Researcher: The target is an ArsR family transcriptional regulator from the TACK group.

Target sequence: MGFLAQWMPVPLEEIIVDLLRRRGGVVKDRELLTMLKAMLGDVSQRELIKALLKLELHDVVRVSNIKKNLRSVTLVKQEGG

Starting nanobody: EVQLQASGGGLVQAGGSLRLSCAASRSTVRLYLMGWYRQAPGKQRELVASIIDERRIFYPDSVKGRFAISRDNAENTVYLQMNSLKPEDTAVYYCNTITEDLNIFWGQGTQVTVSS

Here is the predicted structure of the unmutated complex.
Amino acid sequence: MGFLAQWMPVPLEEIIVDLLRRRGGVVKDRELLTMLKAMLGDVSQRELIKALLKLELHDVVRVSNIKKNLRSVTLVKQEGG
Amino acid sequence: EVQLQASGGGLVQAGGSLRLSCAASRSTVRLYLMGWYRQAPGKQRELVASIIDERRIFYPDSVKGRFAISRDNAENTVYLQMNSLKPEDTAVYYCNTITEDLNIFWGQGTQVTVSS
């Protein structure tokens, strides 16, 4: 049956974590948005912020303000957790 | 440096099918994502499909159910099966890749023309 009969969205949160892991655990939200747009097409800043807040709520990432409209997103280490 | 070669474009009648291929030239570079975009004259480039693996595949609503993306990792090649083609699918189709170290590369386009 293959892929033609099935279309499955992949949760944005899983992709964000994968990108963070591949970048050594720290990425700016602007860079994340650029990568997500290249991967998924039309991804908005609001969708990204919503996903980051959910990830932070579950202690998967930490979001720190660098300056207005620019944030640093850090993957929380799982080793001590 | 990754070089991408897209092929398989052409002229097809509405309702028809076409299969695009895009091969990466460097076998030692591990590829994270491969994808297809299209651009019609006077319009912005838009995502058509992207694939990380068999479980992480993305389509916009405009092609959902009609197009299928797949990849062959041994050949570093991505495919786009386009079914039930419509005149509005007429565009130049470009492939891209994101390498495992998250660098983005684009291929040259291949023209797809769907006649009514």

Modeller: All structures and binding changes here are computed predictions, not measurements.

Researcher: Numbering sequentially along each chain, what does Y32H in the nanobody's CDR1 do?

Modeller: It is predicted to bind worse. The ring becomes smaller and more polar, but neither the starting design nor this variant has a reliable pose, so no contact explains the drop.

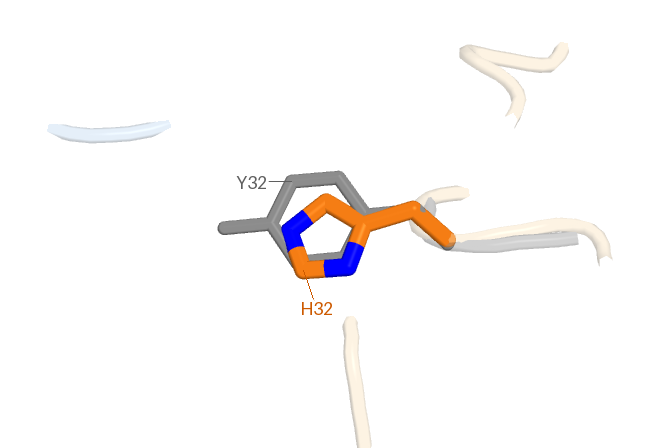
Y32H with the old binder overlaid on the new pose, old side chain gray and new orange; target residues, blue in these close-ups, are too distant to draw. Throughout, dashed lines are the polar contacts of just the one model drawn; the text follows the consensus of the predictions, so the two can differ.

Researcher: What about F58V in CDR2?

Modeller: Predicted affinity falls. Valine offers less hydrophobic surface than phenylalanine, though with the pose uncertain I can't say what it loses.

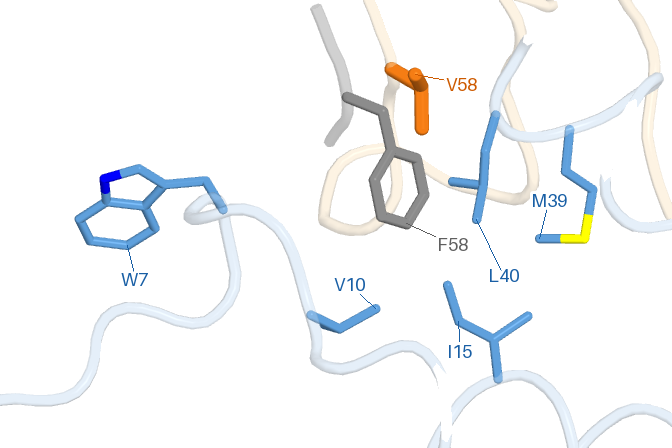
F58V with target W7, V10, I15, M39 and L40.

Researcher: Suppose Y32E comes with I52V and E54Q in CDR2.

Modeller: That combination underperforms in silico. It trades a ring for an acid, shortens a hydrophobic side chain and neutralizes another acid. There is still no dependable pose, and their effects can't be separated.

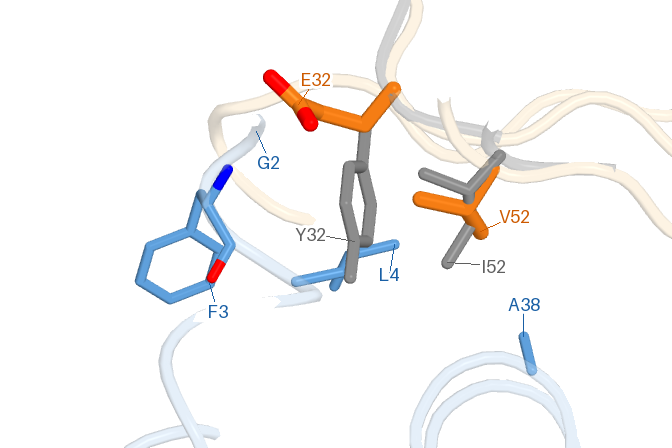
Y32E and I52V, old binder overlaid on the new pose, with target G2, F3, L4 and A38.

Researcher: And Y32V with R56M in CDR2 and E100Q in CDR3?

Modeller: This is a poorer predicted binder. An aromatic ring and two charges go at once, and the docking remains too uncertain to blame any one mutation.

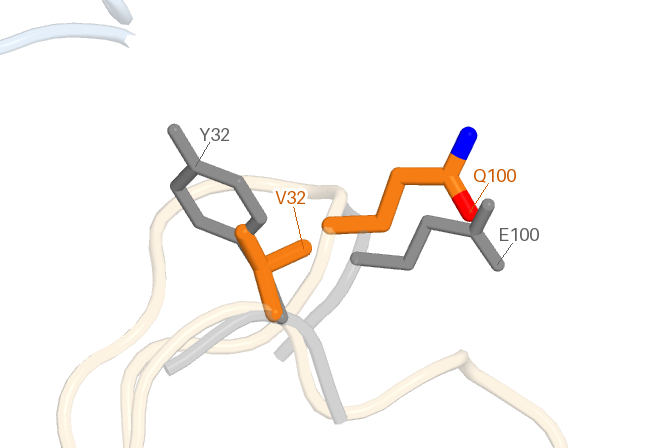
Y32V and E100Q, old binder overlaid on the new pose, with no target residue near enough to draw.

Researcher: How does L102H in CDR3 fare?

Modeller: It is predicted to bind worse than the parent. Histidine can form hydrogen bonds that leucine's side chain cannot, but no trustworthy pose shows whether it finds partners.

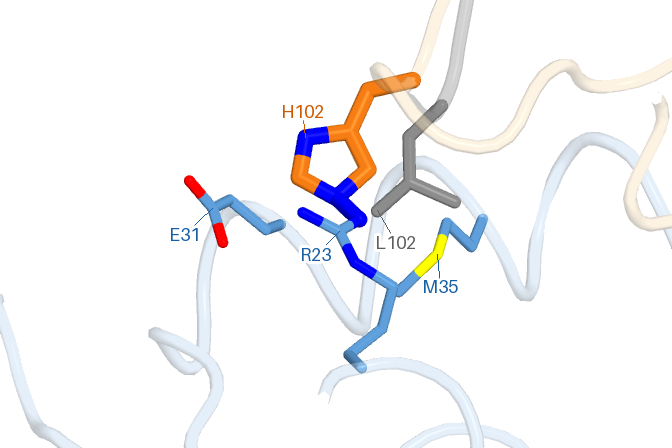
L102H, old binder overlaid on the new pose, with target R23, E31 and M35.

Researcher: Take I57R and F58R in CDR2, together with D101G in CDR3.

Modeller: Predicted affinity drops. Two hydrophobic side chains become positively charged and an acid disappears. The binder's placement stays unresolved, and so does the cause.

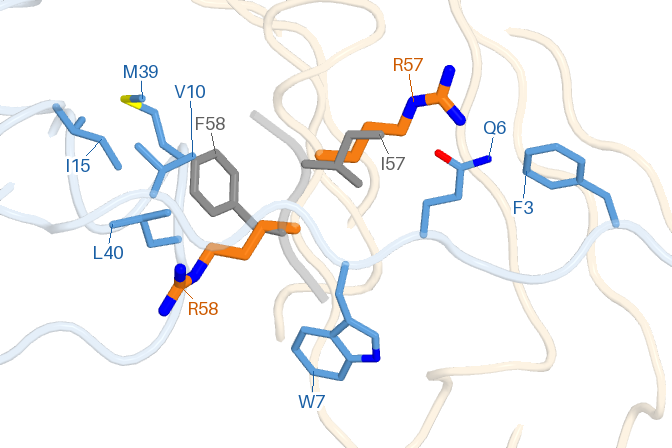
I57R and F58R with target residues including W7, V10, I15, M39 and L40.

Researcher: What happens with Y59D in CDR2?

Modeller: It underperforms the parent in silico. A small acid replaces a large aromatic residue, with no credible interface to show why that matters.

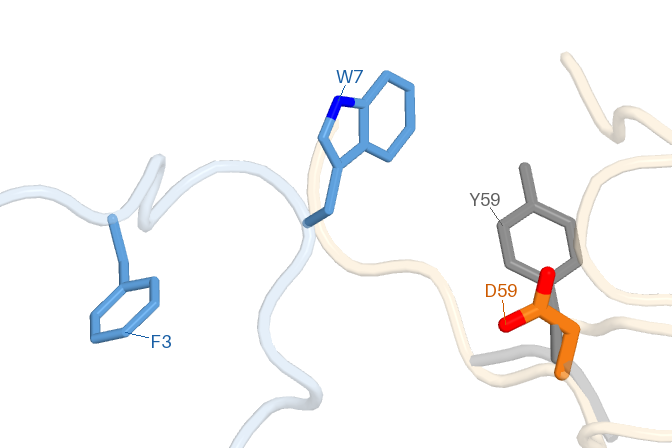
Y59D with target F3 and W7.

Researcher: And E100D alone?

Modeller: Predicted binding is about the same. The charge is kept on a shorter side chain, and the pose is still unsettled. The starting design remains the parent.

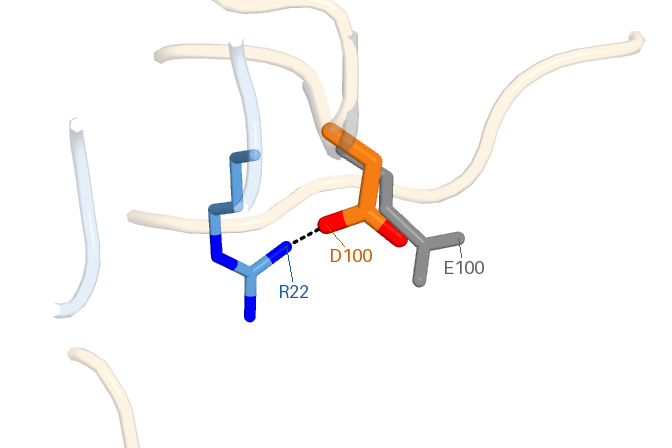
E100D with target R22.

Researcher: What if E100D joins Y32F and L33G in CDR1?

Modeller: This variant is predicted to bind better and becomes the parent. A credible pose now appears. The binder's F32 rests against target D18, L19, R22 and M39, while its D100 forms a salt bridge with R22. G33 makes no consistent contact.

Losing tyrosine's hydroxyl may suit that partly hydrophobic surface, and glycine may make room or let the loop bend. E100D alone changed little, but this trial can't divide the credit among the three.

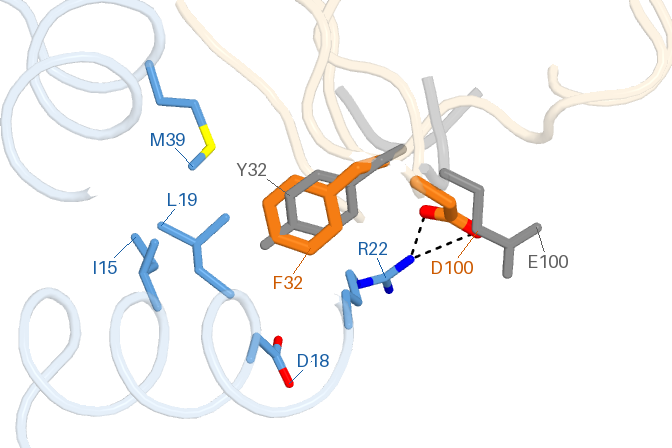
Y32F and E100D with target I15, D18, L19, R22 and M39.

Researcher: What does L102H do on this parent?

Modeller: Predicted affinity rises sharply, and the mutation is carried forward. Leucine touched target L19, R23 and M35. Histidine keeps those, reaches V27 and E31, and hydrogen bonds to both E31 and the backbone of L19. Elsewhere, the binder's F32 trades target M39 for I15, and its R56 comes near the similarly charged target R22.

The same mutation lowered predicted affinity in the starting design, so histidine probably helps only once the binder sits where it can reach these partners.

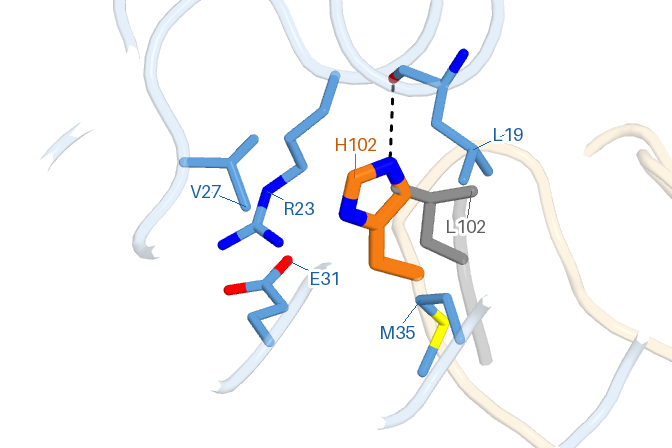
L102H with target L19, R23, V27, E31 and M35.

Researcher: How about F32H?

Modeller: It is a far poorer predicted binder. Phenylalanine lay against target I15, D18, L19 and R22, and with histidine the pose becomes unreliable. A polar ring likely makes a poor cover for those hydrophobic residues and the carbon stems of the charged ones.

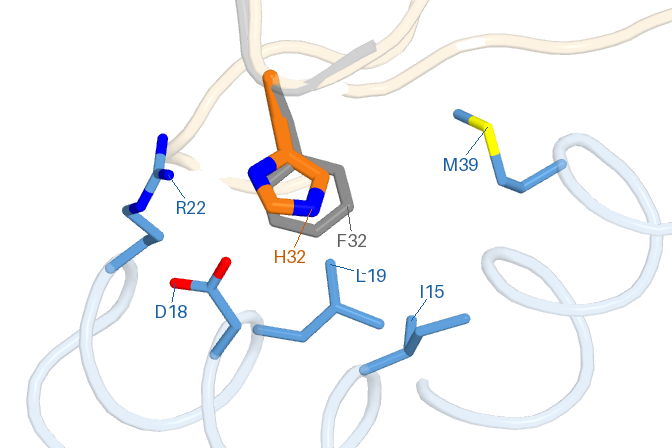
F32H, overlaid on the earlier design's pose, with target I15, D18, L19, R22 and M39.

Researcher: And S50R in CDR2?

Modeller: It is predicted to bind much worse. Serine sat against target M39 and hydrogen bonded to its backbone. Arginine leaves no dependable pose, presumably because a long, charged side chain can't fit so near the target's main chain.

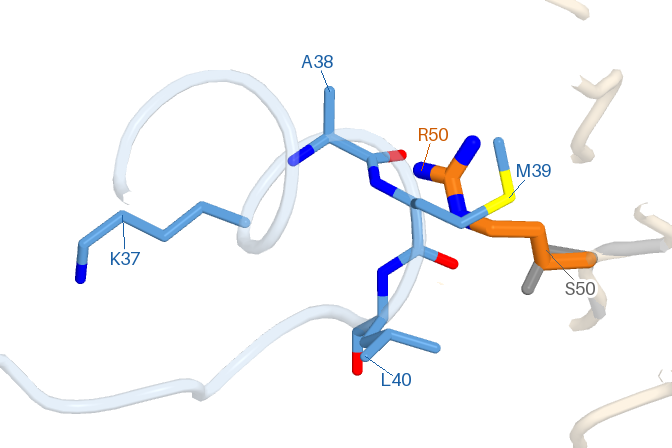
S50R, overlaid on the earlier design's pose, with target K37, A38, M39 and L40.

Researcher: What comes of H102W?

Modeller: It outperforms the parent in silico and replaces it. Tryptophan retains the hydrogen bond to the backbone of target L19 and the contacts with L19, R23, V27, E31 and M35. It loses the hydrogen bond to E31 but reaches the target's L20 and L32. I infer that filling more of this largely hydrophobic site outweighs the lost bond.

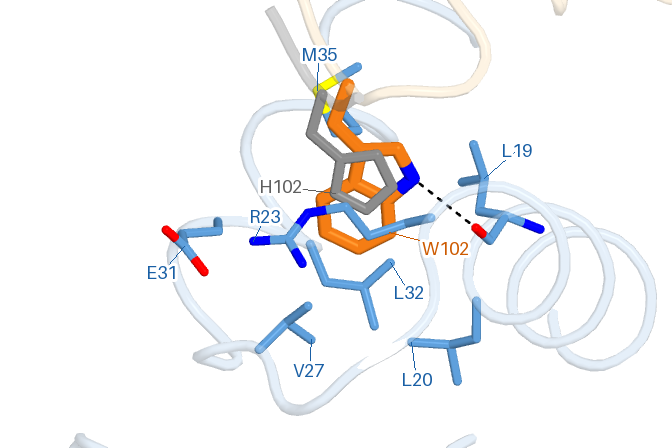
H102W with target L19, L20, R23, V27, E31, L32 and M35.

Researcher: Does N96H in CDR3 change anything?

Modeller: Predicted affinity holds roughly level, so the parent stays. Both residues hydrogen bond to the backbone of target A38, which may make them interchangeable here. The binder's F58 loses contact with target V10, at no evident net cost.

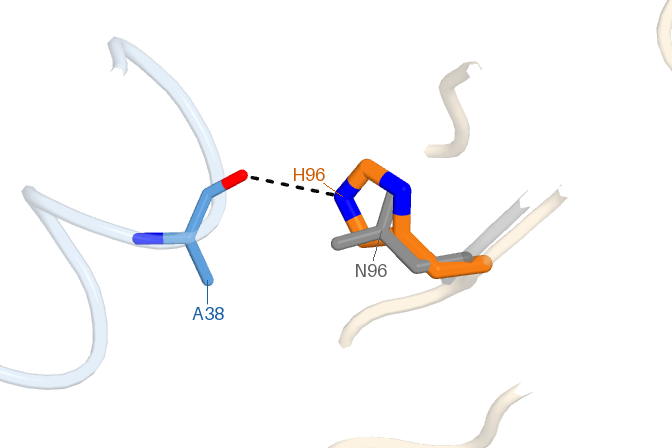
N96H with target A38.

Researcher: What about R55L in CDR2?

Modeller: It performs much like the parent in silico and isn't kept. Arginine only grazed target M8 and V10, and leucine just brushes V10. The position seems too peripheral for this swap to matter.

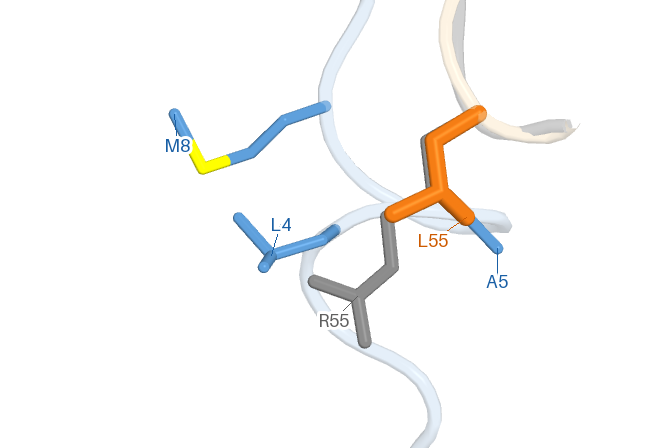
R55L with target L4, A5 and M8.

Researcher: And F32N?

Modeller: Predicted affinity falls steeply. The ring in contact with target D18, L19 and R22 gives way to a small polar amide, and the pose is no longer reliable. As with histidine, the likely cause is lost hydrophobic packing.

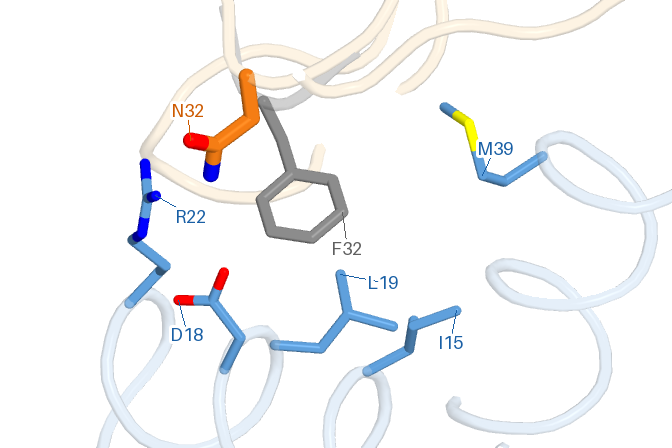
F32N, overlaid on the earlier design's pose, with target I15, D18, L19, R22 and M39.

Researcher: Which design comes out best overall?

Modeller: The one carrying Y32F, L33G, E100D and L102W. It is predicted to bind far better than the start, with a confidently modelled interface.

Final sequence: EVQLQASGGGLVQAGGSLRLSCAASRSTVRLFGMGWYRQAPGKQRELVASIIDERRIFYPDSVKGRFAISRDNAENTVYLQMNSLKPEDTAVYYCNTITDDWNIFWGQGTQVTVSS

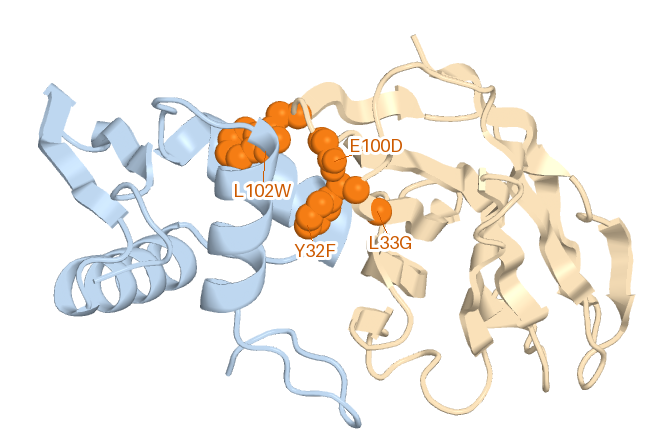
The final complex, target pale blue and binder pale orange, with side chains that differ from the start as orange spheres.

Researcher: So what does this target want from a binder?

Modeller: The predictions favor hydrophobic cover for its helical surface, supported by hydrogen bonds to its backbone. Binder position 102 does best with tryptophan, which spans target L19, L20, V27, L32 and M35 while still hydrogen bonding. Position 32 favors phenylalanine against target L19 and R22. Position 50 suits a small residue such as serine beside target M39, and 96 accepts asparagine or histidine to bond with target A38.

The model also has the binder's I52, F58, I98 and I104 covering target I15, M35, A38, M39 and L40, with framework Y37 bonding to the target's backbone and L47 touching its L40. Salt bridges join binder D100 to target R22 and binder R56 to target D18, although both R56 and the binder's R30 lie near R22's positive charge. The individual worth of these contacts is not established.

The predictions argue against polar replacements for the binder's F32, and against a bulky, charged side chain at its position 50.